How does a binder get a grip on a surface that is already comfortable in water? At this site, a helix and a neighbouring strand offered a few greasy side chains among many polar and charged ones, and any polar group buried there would need a partner to replace the water it lost. The target was the signal recognition particle 19 kDa protein from a Candidatus Bathyarchaeota archaeon, and the binder was a nanobody of 124 residues. Every structure and binding effect here was computed, and only experiments could confirm them.

The target sequence was: MADRVLKRPGKALIWPVNIDLTKTAGQGRKIRRELCVATPKLQEISRAAESLGLEYEVHKDASRPNSWWDKTGYIIVDKRHNSKRKILEMLASEIKRLRSA

The starting nanobody was: QVQLVESGGGLVQAGGSLRLSCAASRRSLSTYTMAWFRQAPGKEREFVAKIRWSDGSTTYGDSVKGRFTISRDKGKNTVYLQMDSLKPEDTAVYYCAADRGYSTVTDPDFVHYWGQGTQVTVSS

Predicted starting complex, target first:
Amino acid sequence: MADRVLKRPGKALIWPVNIDLTKTAGQGRKIRRELCVATPKLQEISRAAESLGLEYEVHKDASRPNSWWDKTGYIIVDKRHNSKRKILEMLASEIKRLRSA
Amino acid sequence: QVQLVESGGGLVQAGGSLRLSCAASRRSLSTYTMAWFRQAPGKEREFVAKIRWSDGSTTYGDSVKGRFTISRDKGKNTVYLQMDSLKPEDTAVYYCAADRGYSTVTDPDFVHYWGQGTQVTVSS
């Protein structure tokens, strides 16, 4: 995928592995394991983004370059005033809340 | 947050027409795609039609192409489904749906907002 064509200033690309407590940092987890959720699904992440009032786009059938066999998809989120790390924490926290609801 | 309320369902004879409406809450729909789904007894929810709010782009399910027309009225925050040449197999509960993704709105697992549904019954 050409980065310049798809570059989205002020946006973050979020893969399910980024917040997956079952994955290592080497596999793509980007926040502390205690802040993650087990085996998050793309639709859970999109629902969390909607619930939080974030601006986002869903891309269902994409895979990460170093995990081409795993077509998890991703979302693109408008970060606004947040870091990508903060966005990941917010999404994971909201998924936890939605799962216990 | 989007609340959706369908209306216009009822009983109609085969070959007839019916117009469904879906009024959305007062929130802006400019980043949403609106869609209609239907569910016949014993079947899964089936995509019927969608319309991107911003530019009016539409897509239809194969079973309804040429017979159904989706449209919107931005001033009333309302989406419509005009159903012509109705057949008994169109009998179902019709649901209004909203999602931000044009491609994802056809997948019920990604739909974020659903209406309560309105019954359409087409008699032979």

Residues were numbered sequentially along each chain, with no antibody scheme. Each design was made from the best one so far, the incumbent, and compared with it. Mutations were always in the nanobody, and in its CDR3 loop unless noted.

The first design combined F110W and H112D. The starting nanobody had no reliable placement on the target, so neither Phe110 nor His112 had known partners. The pair was predicted to be deleterious. With the larger ring and the added acid, the placement remained uncertain, leaving no contacts to explain the loss.

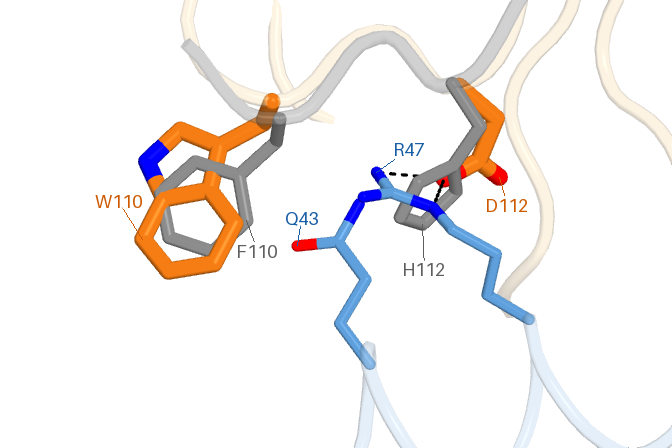
F110W and H112D near target Gln43 and Arg47, with the old binder overlaid on the new pose; old side chains are gray, new ones orange and target residues blue. Each close-up shows one of several predicted models, with close polar atoms joined by dashes; the text goes by what most predictions agree on, which may be fewer bonds.

Next came H112F alone, exchanging that same histidine for a nonpolar ring. Predicted affinity decreased. The nanobody still had no settled position, so the structure offered no reason.

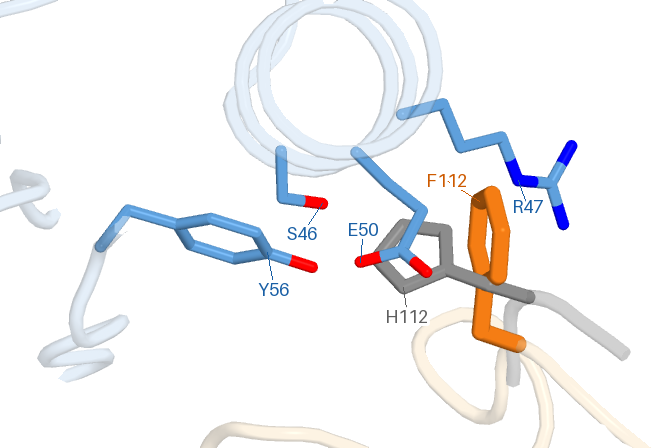
H112F with target Ser46, Arg47, Glu50 and Tyr56.

D99N and G101S then removed a charge and gave a glycine a side chain, again at positions without assignable contacts. This design was predicted to be advantageous and became the incumbent. A credible complex now emerged, in which Asn99 grazed the target's Tyr56 and Ser101 rested against its Val58. Losing an acid may have eased the approach to a glutamate-rich patch, and serine may have steadied the loop, but the two effects could not be separated.

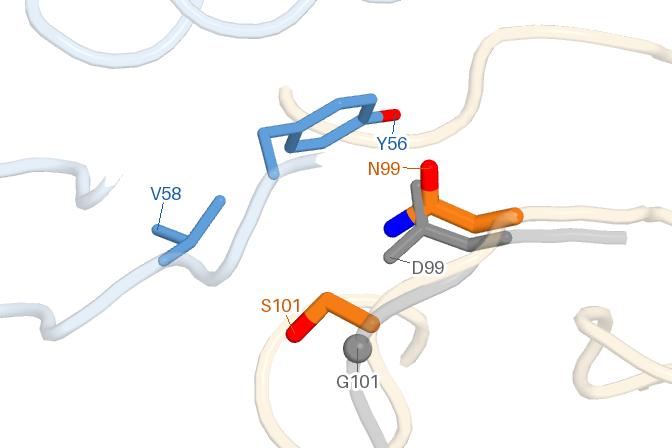
D99N and G101S with target Tyr56 and Val58.

The following design paired T104E with F110Y. Thr104 had lain against the target's Val58 and Lys60, while Phe110 had reached from Leu42, Gln43 and Ser46 on the helix across to the same Val58 and Lys60. These mutations were expected to hurt. Glu104 kept only Lys60, without forming a salt bridge, and Tyr110 lost Ser46. Either could have been responsible, since both added polarity near a hydrophobic spot.

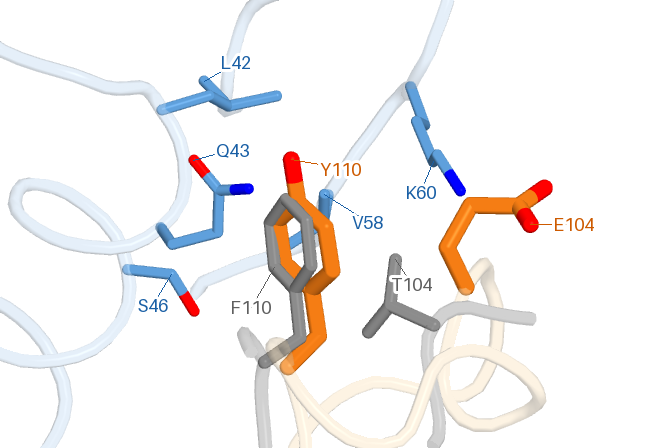
T104E and F110Y with target Leu42, Gln43, Ser46, Val58 and Lys60.

F110L changed only the ring that spanned helix and strand. It was predicted to be severely damaging, and the complex could no longer be modelled with confidence. Leucine is hydrophobic too, so the broad, flat shape of phenylalanine probably mattered.

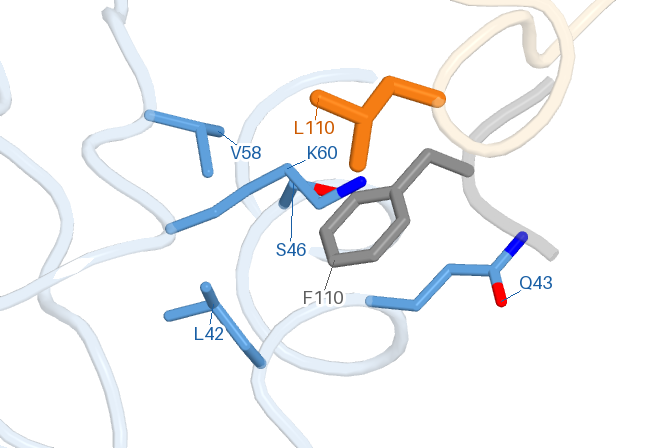
F110L with target Leu42, Gln43, Ser46, Val58 and Lys60.

D107R reversed the charge of Asp107, which had formed a salt bridge with the target's Lys60. Predicted affinity fell sharply, and the binding mode became uncertain. A likely reason was that a long, positive side chain now faced a positive lysine.

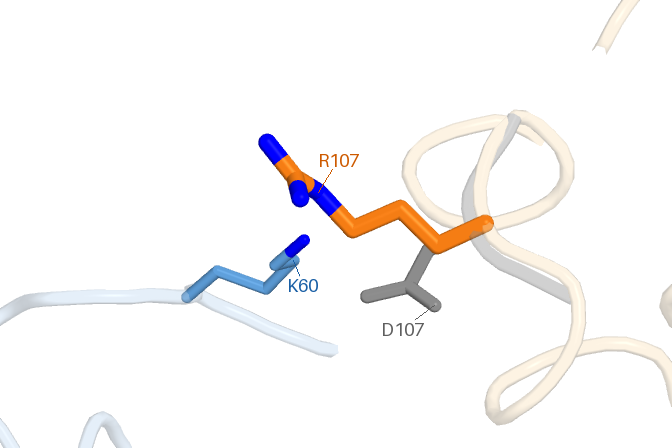
D107R beside target Lys60, with the variant overlaid on the earlier pose.

S101G and V111I restored the glycine where Ser101 had touched the target's Val58, and enlarged Val111, which had no consistent partner. The combination was predicted to be deleterious. The nanobody stayed docked, but neither new residue engaged the target. This fitted a useful role for the serine, although isoleucine might also have disturbed the loop.

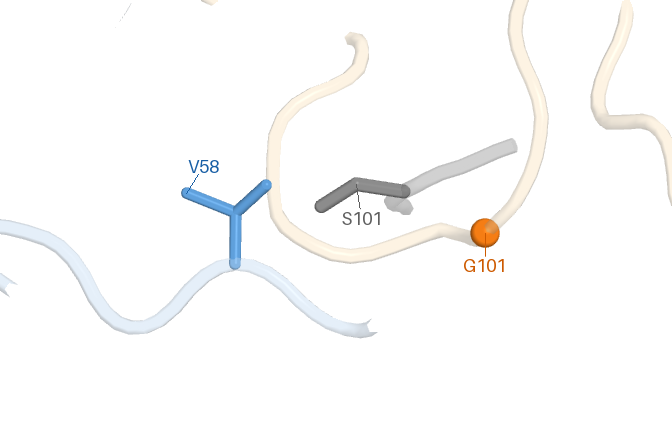
S101G with target Val58.

F110A cut Phe110, with its contacts from the target's Leu42 across to Lys60, down to a methyl group. This was expected to hurt badly. No dependable complex remained, presumably because alanine left empty the space that the ring had filled.

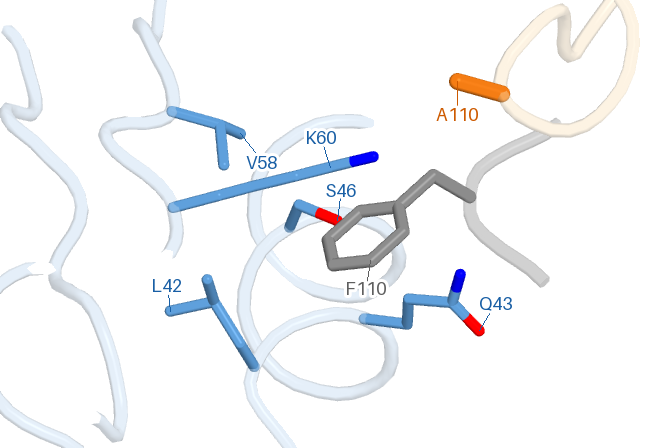
F110A with target Leu42, Gln43, Ser46, Val58 and Lys60.

In another design, S101W accompanied Y113M. Ser101 had sat against the target's Val58, and Tyr113 had both leaned on Glu50 and hydrogen-bonded to it. The predicted loss of affinity was large, and the placement became unreliable. Tryptophan may have crowded the strand, and methionine could not replace the tyrosine hydroxyl; either might have been enough.

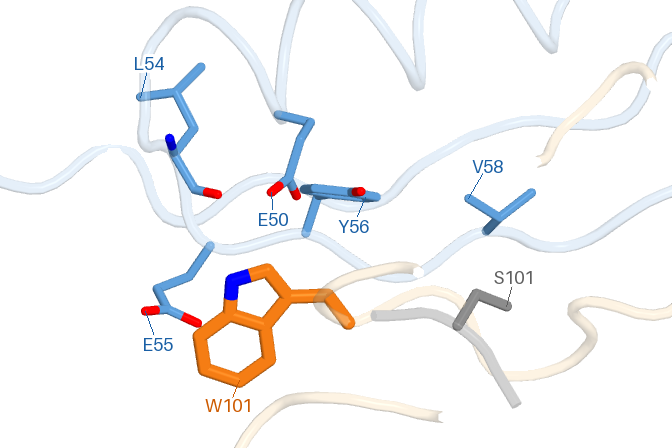
S101W, overlaid on the earlier pose, with target Glu50, Leu54, Glu55, Tyr56 and Val58.

S101D and D107N moved a negative charge along the loop, onto the serine beside the target's Val58 and off the aspartate paired with its Lys60. Together they were predicted to be highly damaging, and the nanobody had no clear position. The new acid may have been repelled by nearby target glutamates, just as the salt bridge was being given up.

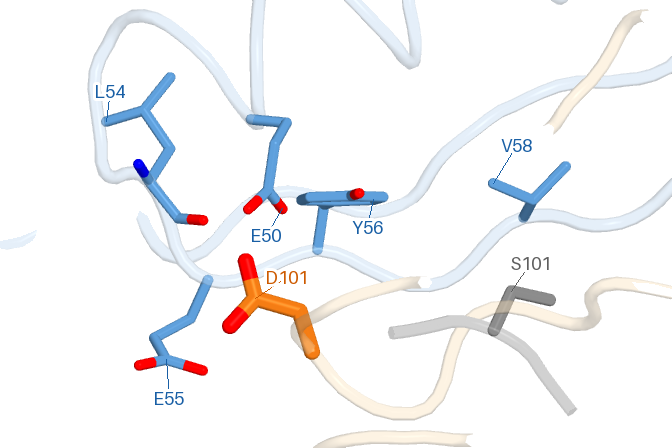
S101D, overlaid on the earlier pose, with target Glu50, Leu54, Glu55, Tyr56 and Val58.

T104V and D107Y replaced the threonine touching the target's Val58 and Lys60, along with the aspartate bridging to Lys60. This design was predicted to be neutral, and the incumbent stayed. Val104 kept both contacts, Tyr107 lay against the lysine, and the nanobody's Ser103 gained a hydrogen bond to the Val58 backbone. So the salt bridge appeared dispensable, at least when other contacts could compensate.

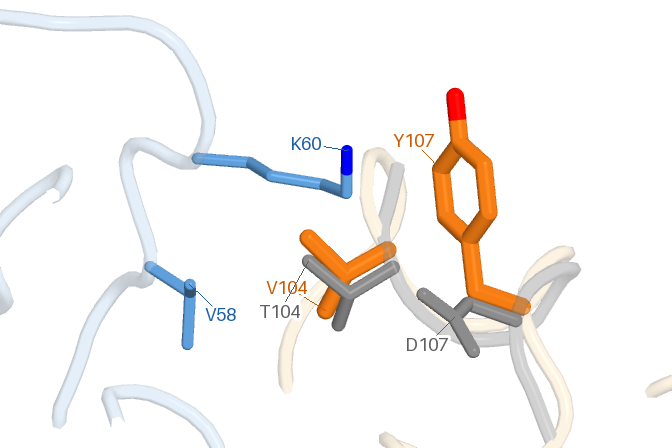
T104V and D107Y with target Val58 and Lys60.

R100N and S101R shifted an arginine one place along. Arg100 had formed salt bridges with the target's Glu50 and Glu55 and lain against Tyr56, while Ser101 had met Val58. Predicted affinity went down. Asn100 only brushed Glu50 and Tyr56, and Arg101 touched Glu55 without a salt bridge. The nanobody's His112 gained contacts with Arg47 and Tyr56, but its Thr104 lost Lys60. Apparently a positive charge next door was no substitute for one at position 100.

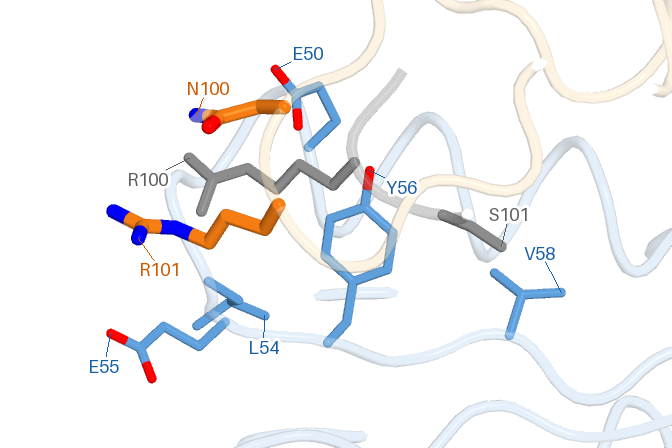
R100N and S101R with target Glu50, Leu54, Glu55, Tyr56 and Val58.

Then T104S was combined with H112F. Thr104 had contacted the target's Val58 and Lys60; His112 had hydrogen-bonded to Ser46 and Tyr56 and nestled against Ser46, Arg47 and Glu50. The pair was predicted to be beneficial and became the new incumbent. Ser104 retained only Val58, while Phe112 gave up the hydrogen bonds and lay along the helix at Gln43, Ser46, Arg47 and Glu50.

Nearby, the nanobody's Arg100 gained a hydrogen bond from its backbone to Glu50 and a contact with Gly53, and Thr31 in CDR1 reached Glu55. Its Tyr32 lost a hydrogen bond to Glu50, and Ser101 left Val58. The phenyl ring may have suited the hydrocarbon stems of the helix side chains. Yet H112F alone had been predicted to hurt the starting nanobody, so any benefit presumably depended on T104S or the earlier mutations.

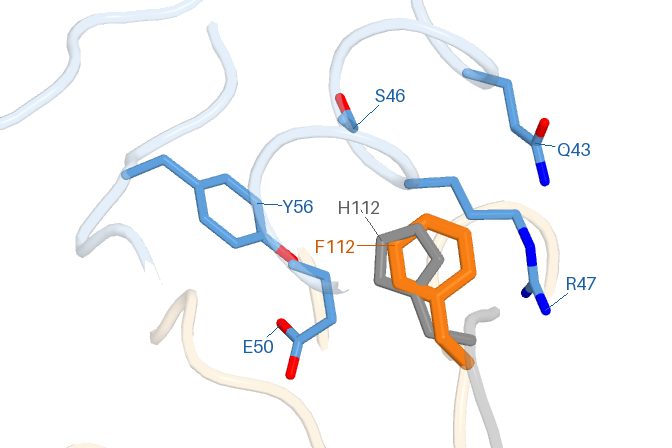
H112F with target Gln43, Ser46, Arg47, Glu50 and Tyr56.

Y32N and S104W shrank the CDR1 tyrosine, now only skimming the target's Glu50, and enlarged the serine beside its Val58. They were predicted to be damaging. Neither replacement held a lasting contact. The nanobody's Tyr102 picked up Glu55 and the Tyr56 backbone, but Thr31 lost Glu55, Arg100 lost Tyr56, and Ser101 lost a hydrogen bond to Glu57. The loops seemed to have rearranged, perhaps to accommodate tryptophan or to fill the space left by tyrosine.

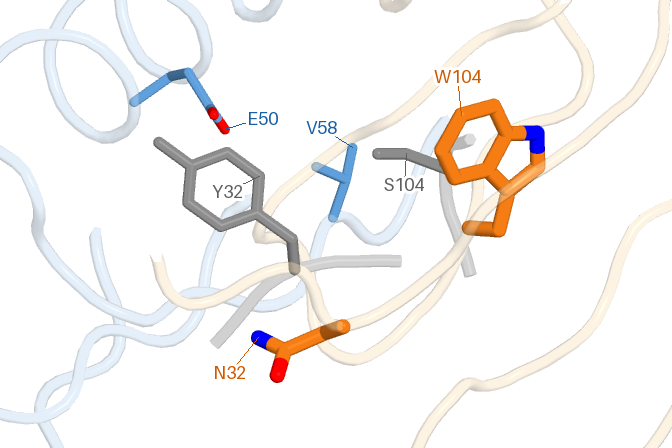
Y32N and S104W with target Glu50 and Val58.

Y32F removed just the hydroxyl from that tyrosine at the fringe of the target's Glu50. Predicted affinity increased, and this design took over as incumbent. Phe32 made equally faint contact, but the nanobody's Arg100 gained a hydrogen bond to the Glu50 backbone. The effect was probably indirect, with the ring supporting CDR3 while shedding a hydroxyl that had lost its target partner.

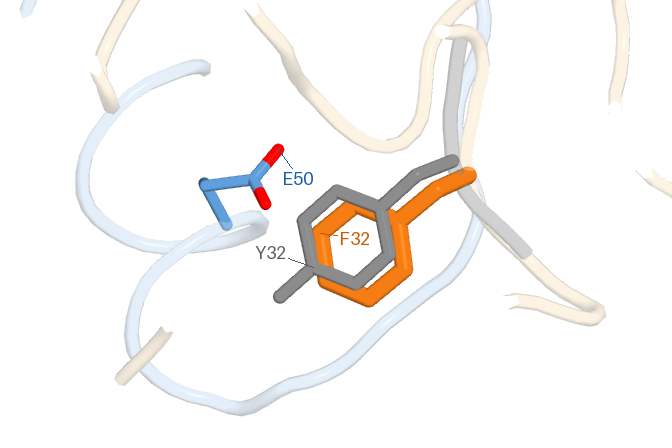
Y32F with target Glu50.

R100K came together with S104N. Arg100 had by now held the target's Glu50 through a salt bridge and hydrogen bonds while lying against Gly53 and Tyr56, and Ser104 had touched Val58. The design was predicted to be strongly deleterious. Lys100 kept only the salt bridge. Asn104 stayed on Val58 and hydrogen-bonded to its backbone, and Phe112 picked up Gln43 again, but the nanobody's Ser101 and Ser103 lost hydrogen bonds to Glu57, and Ser101 also lost Tyr56. Charge alone seemed unable to replace arginine's flat, hydrogen-bonding head, although asparagine may have shared the blame.

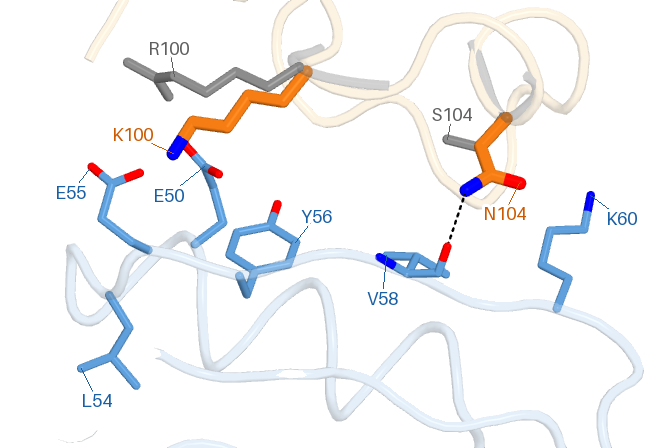
R100K and S104N with target Glu50, Leu54, Glu55, Tyr56, Val58 and Lys60, the old binder overlaid on the new pose.

R100V and Y113F altered the arginine and the tyrosine that both hydrogen-bonded to the target's Glu50. They were expected to hurt severely, and no trustworthy complex was obtained. Neither new side chain could donate a hydrogen bond, which plausibly left that carboxylate without its partners.

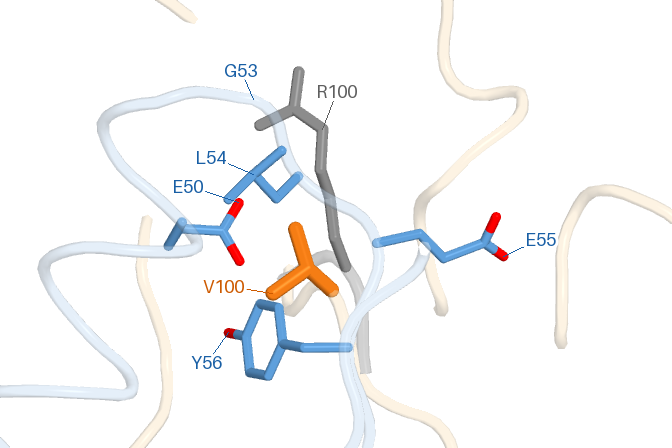
R100V, overlaid on the earlier pose, with target Glu50, Gly53, Leu54, Glu55 and Tyr56.

F110L was then made in the current incumbent, where Phe110 still met the target's Leu42, Gln43, Ser46, Val58 and Lys60. Predicted affinity dropped steeply. This time the nanobody remained docked, and Leu110 kept Gln43, Val58 and Lys60 but lost Leu42 and Ser46. That suggested leucine could not cover the helix side of the patch.

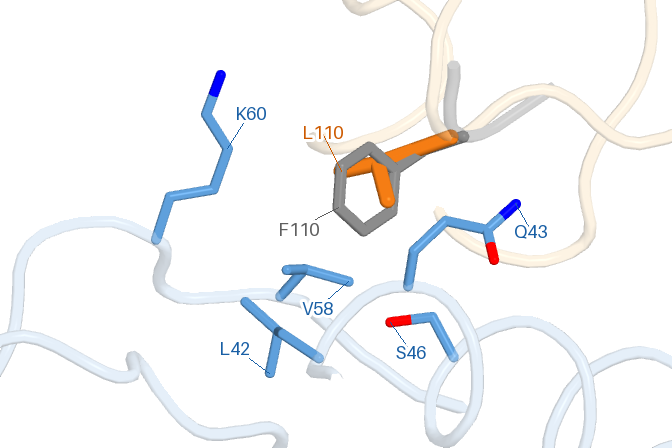
F110L with target Leu42, Gln43, Ser46, Val58 and Lys60.

The best design overall therefore carried Y32F, D99N, G101S, T104S and H112F. It was predicted to bind far better than the start, although its modelled interface was only moderately certain.

Its sequence was: QVQLVESGGGLVQAGGSLRLSCAASRRSLSTFTMAWFRQAPGKEREFVAKIRWSDGSTTYGDSVKGRFTISRDKGKNTVYLQMDSLKPEDTAVYYCAANRSYSSVTDPDFVFYWGQGTQVTVSS

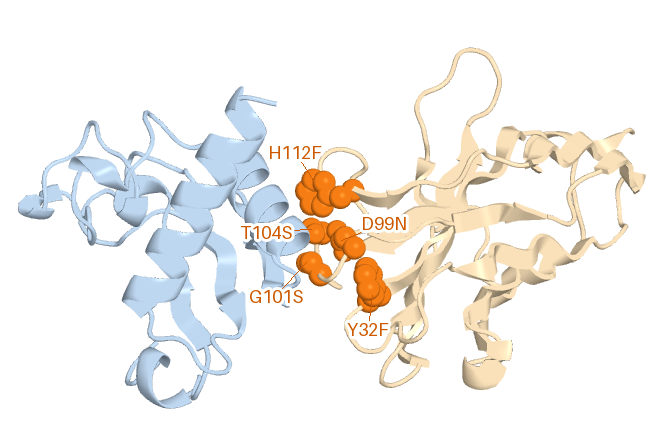
The final complex, with the target pale blue, the binder pale orange and side chains that differ from the start as orange spheres.

So what did this target want? The predictions favored a CDR3 that covered helix and strand together. The clearest preference was for phenylalanine at binder position 110, spanning the target's Leu42, Gln43, Ser46, Val58 and Lys60; leucine and alanine were each heavily penalized. Once the loop was seated, a phenylalanine at 112 fitted along the helix. The target's Glu50 appeared to want hydrogen-bond donors, supplied by the binder's Arg100 and Tyr113, though neither was ever mutated alone.

Along the strand, the favored binder residues were small and polar. Ser101, Ser103 and the backbone of Tyr102 hydrogen-bonded to the target's stretch from Tyr56 to Val58, and Ser104 rested on Val58. Opposite the target's Lys60, the binder's Asp107 was suitable, and tyrosine was tolerated alongside Val104. At the margins, the predictions favored Phe32 and, in combination with Ser101, an uncharged Asn99.

They argued against shrinking the ring at 110 or placing a positive charge at 107. More tentatively, because these mutations came in pairs, they also disfavored bulky or acidic side chains at 101 and 104, and any change that stripped the target's Glu50 of its partners.